The site on this target, 6,7-dimethyl-8-ribityllumazine synthase from Gammaproteobacteria, poses a problem of mixed chemistry. A helix presents acidic side chains next to hydrophobic valines, a neighboring strand offers backbone groups for hydrogen bonding, and lysines add positive charge nearby. A binder has to cover the nonpolar surface while compensating the polar groups for any water it displaces.

Target sequence: MSNTSFKYAKSLEKTDFKIGIAKSKWNDKYVDMLVDSAVFHLEQNNIKNIKVIEVPGTWELVYATNALLEKYECDGVISIGVIIRGETSHYDLISQNVVSGLMNLILNTSKPVTLGILATENEAQAEERSNPNKLNKGKEFAQTILEVLNLNI

Starting design, a 91-residue minibinder: QSSIRIPDNAAEYRLYRRLQNARYERKLAVWARGEPVDFGEPDADEAEFTEEVDESTEEGRREMIKRMYRAAGRAAYREFLVIRAALRAAQ

Predicted starting complex, target first:
């Protein structure tokens, strides 16, 4: 409460940001908890213009994020995926290259993208990080995009 | 692609998620009573998920939960589309 910068952002005149959320269908139970928390937090901070795009897996998040930035003209994007080691032999490849692709979109568009890719060692870690009553990383992803959009730089 | 679900805004997203969660909880309740769960037809990319599940193992119980969650999502999306169409017609 007392440490949140958004409670005191009453002078912020621009609350009409369009925020995109790119989410994977892979590991959707955990992904959807993250997205739910992010959407809730954005709405609690007066963001109503939210566009969600679902893609099959974490690899396709770069495609959806680019569409949200370009076609849908979002001011920022939260890109959300969960990869659990052991589900695919491509764990490291997907984790590293998707983050790199998302960083390239940031540089090419000068718009913020939250790198909401959870790469965990097991299902218990994914549950703990995504659960709104535990680590609630979805709230953190939303808070990050709001803070970056409010830097005015 | 027809299997990709893209809500148009936050309100539509929350409606879809509420429908999915409600349907998922009903399936969990059926399963908890030991009754057969209706999974419906999977999407084309989920056809492999029709294999028999050994519910006596932890892995099998996790697979049952995953299938129930996805079945709830498929049914919820179809219901969501009907509701959205009705709302648009009322304008």
């Amino acid at each position: 409460m007392s440490n949140t910068s958004f409670k005191y952002a009453k002078s912020l005149e621009k609350t009409d940001f369009k925020i995109g959320i790119a989410k994977s269908k892979w590991n959707d139970k955990y992904v959807d908890m993250l997205v739910d928390s992010a959407v809730f937090h954005l709405e609690q901070n007066n963001i109503k213009n939210i566009k969600v795009i679902e893609v099959p897996g974490t690899w396709e998040l770069v495609y959806a994020t680019n569409a949200l930035l370009e076609k849908y003209e979002c001011d920022g994007v939260i890109s959300i995926g969960v990869i659990i080691r052991g589900e695919t032999s491509h764990y490291d490849l997907i984790s590293q290259n998707v983050v790199s692709g998302l960083m390239n979109l940031i540089l090419n568009t000068s718009k913020p993208v939250t790198l909401g890719i959870l790469a965990t060692e097991n299902e218990a870690q994914a549950e703990e990080r995504s659960n709104p009553n535990k680590l609630n990383k979805g709230k953190e992803f939303a808070q990050t995009i709001l803070e970056v959009l409010n830097l005015n730089i | 692609q027809s299997s990709i679900r893209i809500p148009d805004n936050a309100a539509e997203y929350r409606l879809y998620r509420r429908l999915q969660n409600a349907r998922y909880e009903r399936k969990l309740a059926v399963w908890a009573r030991g009754e057969p769960v209706d999974f419906g037809e999977p999407d084309a990319d989920e056809a492999e998920f029709t294999e028999e599940v050994d519910e006596s193992t932890e892995e099998g119980r996790r697979e049952m939960i995953k299938r129930m969650y996805r079945a709830a999502g498929r049914a919820a999306y179809r219901e969501f589309l009907v509701i959205r169409a009705a709302l648009r017609a009322a304008q």

All structures and binding effects here are computer predictions, with nothing measured. Each step makes one replacement in the parent, meaning the best design up to that point.

## Step 1: Asn9 to threonine

N9T, in a binder loop, gives a better predicted binder. Asn9 only grazes target Ile50, and Thr9 brushes Ile50 and Lys51 just as lightly. Next door, binder Asp8 gives up its salt bridge to target Lys51 and forms a backbone hydrogen bond with target Val52, while binder Arg70 stops resting against target Asp28. Threonine may therefore help by settling the loop along the target strand. This variant becomes the parent.

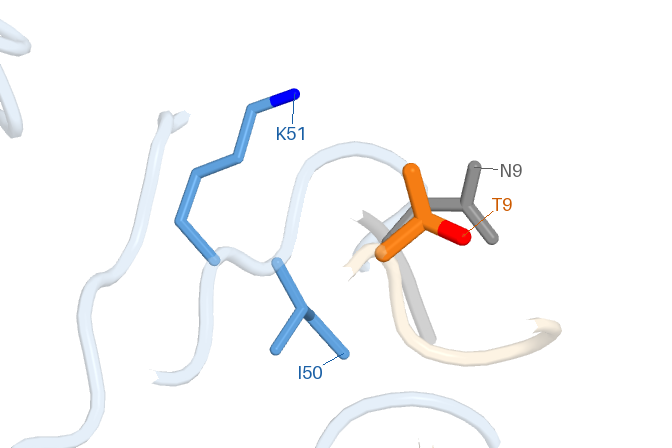
N9T beside target Ile50 and Lys51, with the old side chain in gray, the new one in orange and target residues in blue. Here and below, any dashes link polar atoms that lie close in one sampled model; a bond that most other predictions lack is treated as absent in the text.

## Step 2: Ala10 to glycine

With A10G, in the binder's first helix, the modelled interaction gets much weaker. Ala10 sits against target Ile50, whereas the glycine variant cannot be placed reliably on the target. Glycine removes a methyl group and tends to destabilize helices, and either effect could be responsible.

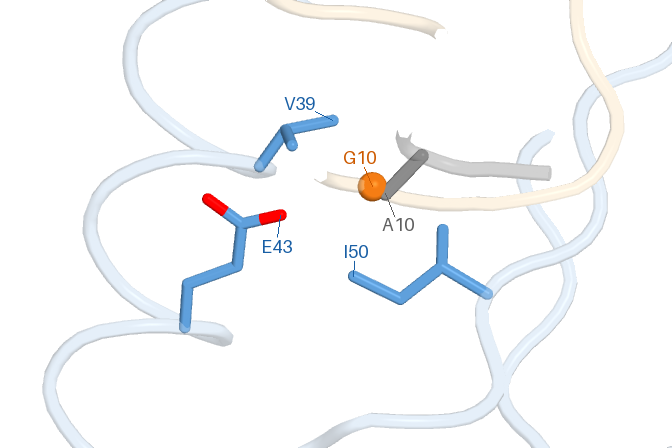
A10G with target Val39, Glu43 and Ile50.

## Step 3: Arg17 to glutamine

R17Q, further along that helix, is far inferior by the score. Arg17 lies against target Asp32 and forms salt bridges with both Asp32 and Asp36. With glutamine, no dependable binding arrangement emerges. A shorter, neutral side chain can still donate hydrogen bonds, but probably cannot compensate for these neighboring negative charges.

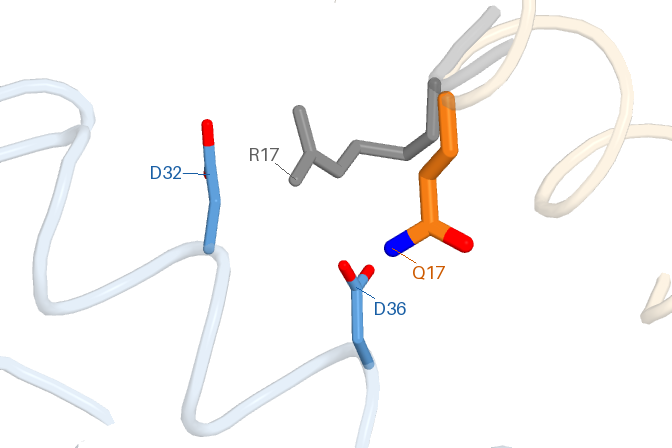
R17Q overlaid on the parent's pose, with target Asp32 and Asp36.

## Step 4: Asp45 to histidine

D45H leaves predicted binding about the same. Neither residue at this binder loop position keeps a consistent contact with the target, which may explain the tolerance. Elsewhere, binder Arg5 trades its packing and salt bridge with target Glu54 for a hydrogen bond, involving backbone, to target Tyr72. The parent is retained.

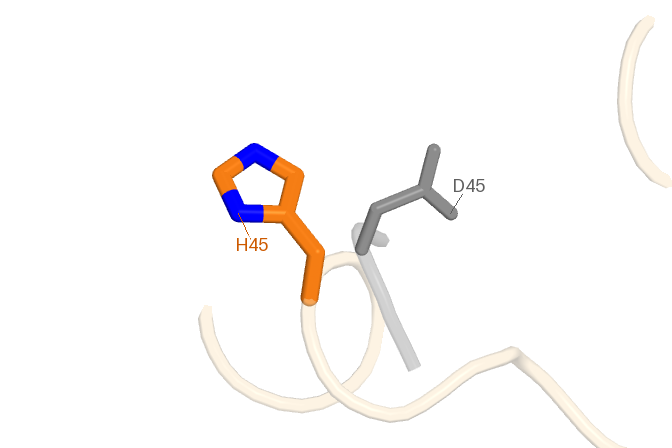
D45H, with the parent overlaid on the new pose and no target residue near enough to draw.

## Step 5: Tyr69 to glutamine

Y69Q, in the binder's second helix, is computed to be strongly unfavorable. Tyr69 spreads across target Asp28, Lys29 and Asp32 and hydrogen-bonds to Asp32. The variant's position on the target is uncertain. Glutamine keeps a polar tip but lacks the broad ring, so hydrogen-bonding ability alone seems insufficient.

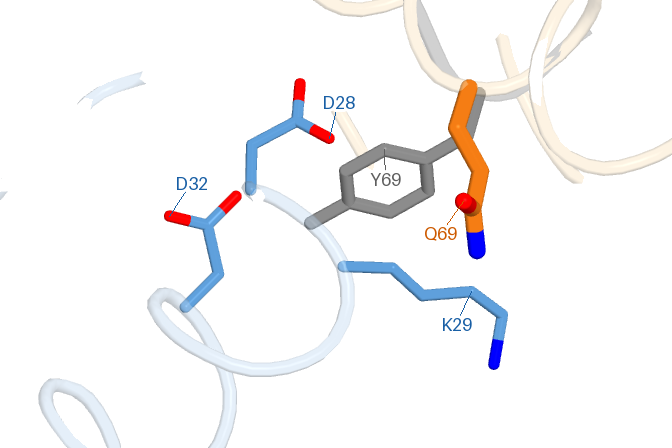
Y69Q overlaid on the parent's pose, with target Asp28, Lys29 and Asp32.

## Step 6: Tyr69 to lysine

Y69K makes a much poorer predicted binder, again without a trustworthy model of the complex. Lysine could in principle pair with target Asp28 or Asp32, but it would also approach target Lys29. Both replacements of Tyr69 exchange a rigid ring for a flexible chain, suggesting that tyrosine's shape and well-placed hydroxyl are what suit this patch.

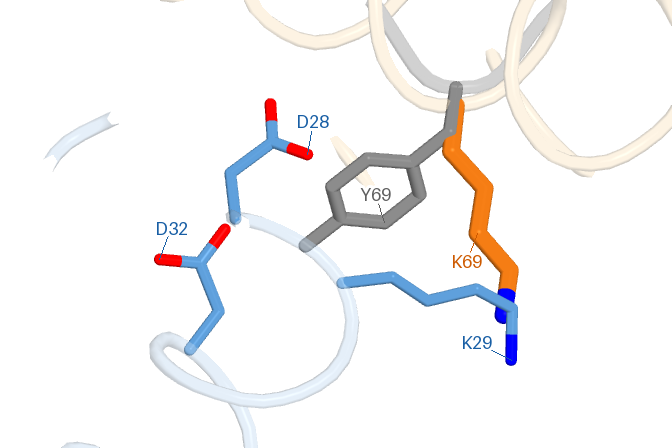
Y69K overlaid on the parent's pose, with target Asp28, Lys29 and Asp32.

## Step 7: Asp43 to glutamate

The modelled interaction becomes far weaker with D43E. Asp43, in a binder loop, forms a salt bridge with target Lys25, which the glutamate hardly reaches. The binder also shifts on the target, and its Asp8 loses the backbone bond to target Val52. Since the charge is unchanged, the extra methylene presumably misplaces the carboxylate or disturbs the loop.

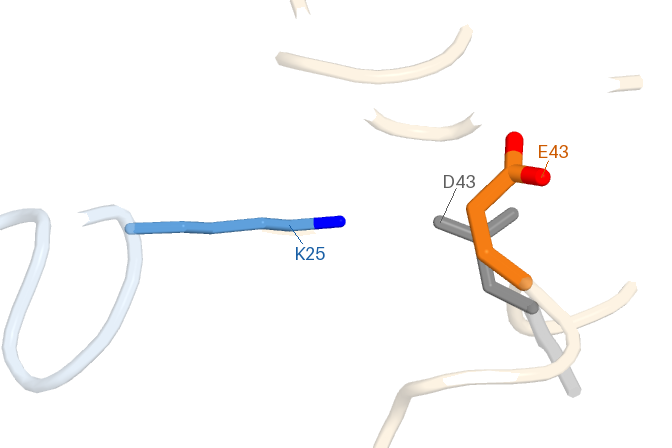
D43E with target Lys25.

## Step 8: Ser3 to glycine

Near the binder's amino terminus, S3G is inferior by the score. Neither residue holds a lasting target contact, so any explanation is indirect. Binder Arg5 loses packing with target Glu54, and binder Asp8 and Tyr13 both lose contact with target Val52, although binder Asp45 gains a salt bridge to target Lys25. Added flexibility may loosen the segment that lies along the target strand.

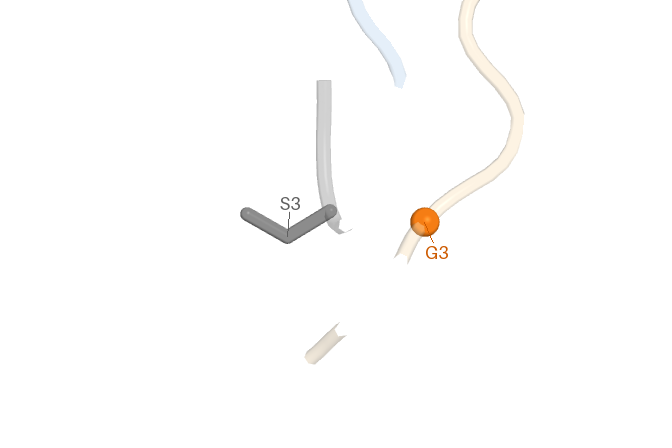
S3G, with the parent overlaid on the new pose and no target residue within drawing range.

## Step 9: Ile65 to aspartate

I65D, in the binder's second helix, is computed to be unfavorable. Ile65 leans on target Lys29, and aspartate turns this contact into a salt bridge. Meanwhile, binder Arg5 lets go of target Glu54, and the backbone bond from binder Asp8 to target Val52 disappears. Aspartate is costly to desolvate and poorly suited to helices, which may outweigh the new ion pair.

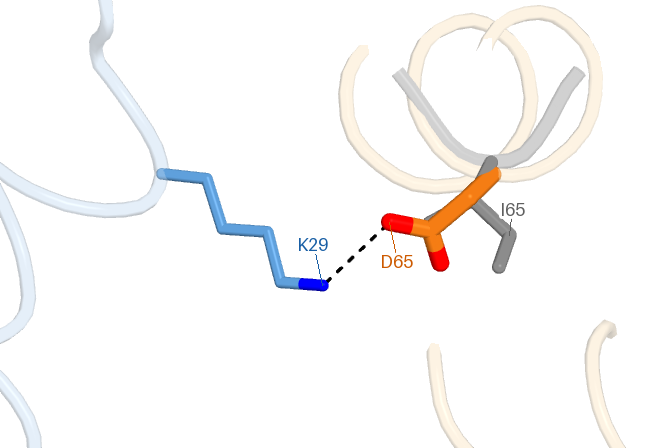
I65D with target Lys29.

## Step 10: Asp45 to tryptophan

D45W yields a poorer predicted binder. Where Asp45 has no persistent partner, tryptophan settles against target Lys25. However, binder Ile65 leaves target Lys29, and binder Asp8 swaps its backbone bond with target Val52 for the salt bridge to Lys51. Because histidine is tolerated here, tryptophan's bulk is a likelier cause than the loss of charge.

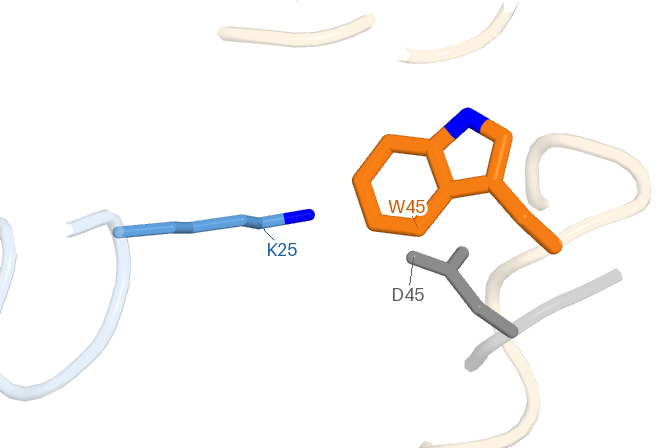
D45W near target Lys25, with the parent overlaid on the new pose.

## Step 11: Tyr13 to asparagine

Y13N, in the binder's first helix, weakens the modelled interaction sharply. Tyr13 covers target Val35, Asp36, Val39 and Val52 and hydrogen-bonds to Asp36, spanning the target's helix and strand. The asparagine variant has no convincing docked structure. Its small polar side chain probably leaves the valines uncovered.

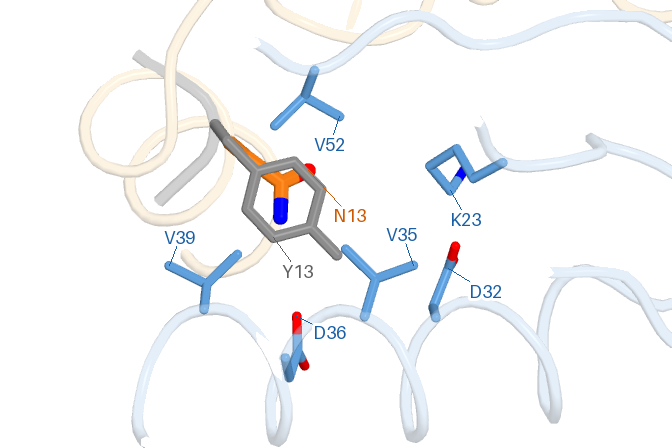
Y13N overlaid on the parent's pose, with target Lys23, Asp32, Val35, Asp36, Val39 and Val52.

## Step 12: Ser2 to proline

S2P is essentially neutral by the score. Neither serine nor proline steadily engages the target from this end of the binder. As in step 4, binder Arg5 moves from packing and ion pairing with target Glu54 to a hydrogen bond with Tyr72, an exchange that appears to cost little. The parent stays the same.

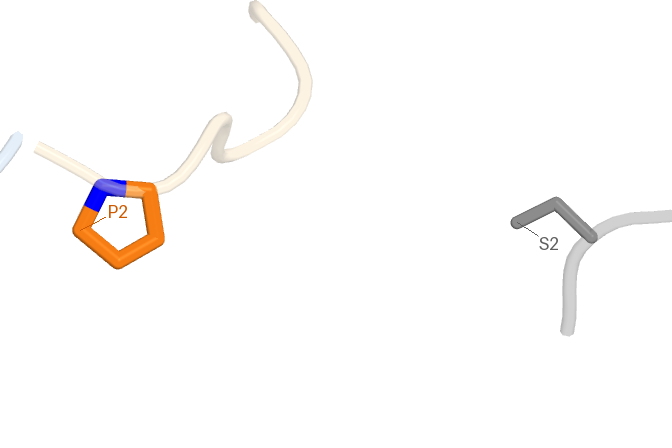
S2P, with the parent overlaid on the new pose and no target residue close enough to show.

## Step 13: Glu46 to proline

The loop replacement E46P is computed to be unfavorable. Binder Glu46 only skims target Lys25, and proline makes no regular contact. Binder Arg5 also loses packing and ion pairing with target Glu54, and binder Asp8 again exchanges target Val52 for Lys51. Proline may distort the loop or reduce its attraction to Lys25, but the contacts do not settle the cause.

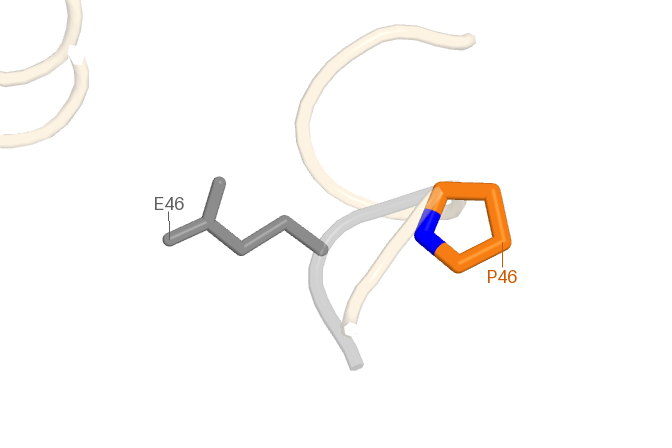
E46P, with the parent overlaid on the new pose and no target residue near enough to appear.

## Step 14: Arg17 to phenylalanine

R17F is a far poorer predicted binder than the parent. The arginine's salt bridges to target Asp32 and Asp36 give way to a complex too uncertain to interpret. Polar glutamine and aromatic phenylalanine both fare badly here, so the missing positive charge is the simplest explanation.

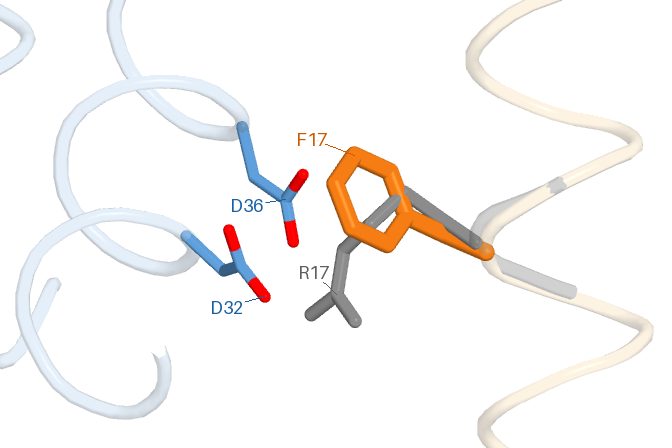
R17F overlaid on the parent's pose, with target Asp32 and Asp36.

## Step 15: Pro7 to methionine

With P7M, in the binder's strand, the modelled interaction gets much stronger. Pro7 rests against target Lys51, Ile53 and Tyr72. Met7 instead lies against target Val52 and makes a backbone hydrogen bond with it, taking over from binder Asp8, which regains its salt bridge to Lys51. Binder Ile6 and Ala10 gain packing with target Ile53 and Glu43, respectively, while binder Ile65 loses target Lys29. Proline has no backbone NH and restricts the chain, so replacing it plausibly lets the strands pair more regularly. This replacement is kept.

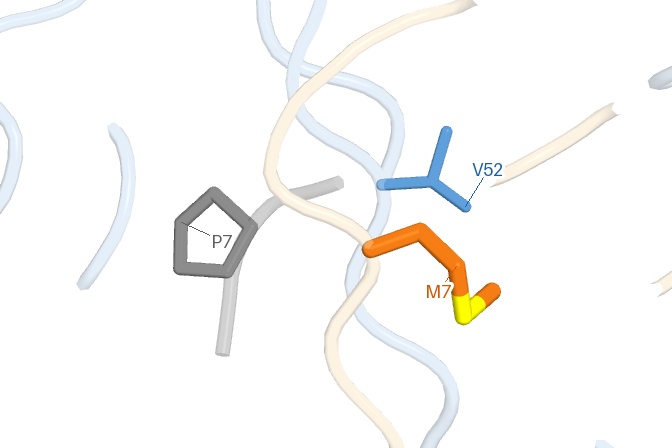
P7M with target Val52, with the parent overlaid on the new pose.

## The resulting design

The best design overall carries N9T and P7M. It is far superior to the start by the score, and its interface is predicted with confidence.

Final sequence: QSSIRIMDTAAEYRLYRRLQNARYERKLAVWARGEPVDFGEPDADEAEFTEEVDESTEEGRREMIKRMYRAAGRAAYREFLVIRAALRAAQ

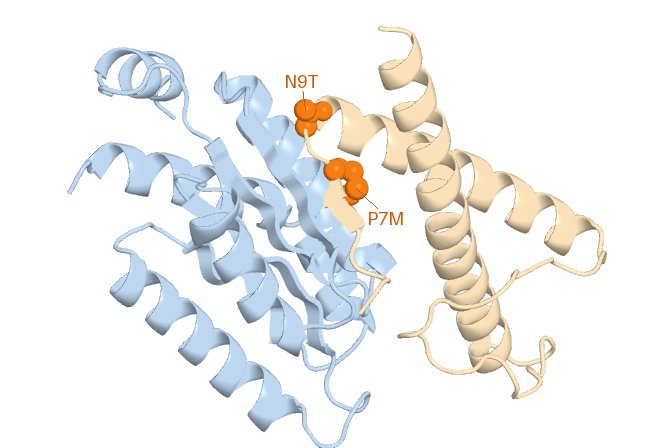
The whole final complex, with the target in pale blue, the binder in pale orange and side chains that differ from the start as orange spheres.

## What this target wants

Along the target strand, the predictions favor backbone pairing with Val52 and Glu54, supplied by binder Met7 and Arg5, with threonine at nearby position 9. Every poorer variant with an interpretable structure loses the backbone bond to Val52, although that pattern does not prove cause.

On the target helix, they favor tyrosine at binder position 13 over the valines, and another at 69 across Asp28, Lys29 and Asp32. Position 17 appears to need arginine's positive charge opposite Asp32 and Asp36, and position 10 benefits from alanine against Ile50. Target Lys25 prefers the short aspartate at binder position 43. Binder Arg14, Arg62, Lys66 and Arg70 add modelled salt bridges around the edge, but their importance is untested.

The predictions argue against proline at binder positions 7 and 46, glycine at 3 and 10, tryptophan at 45 and aspartate at 65. They favor preserving the tyrosines, the well-placed charges and the strand pairing over adding an isolated contact at their expense.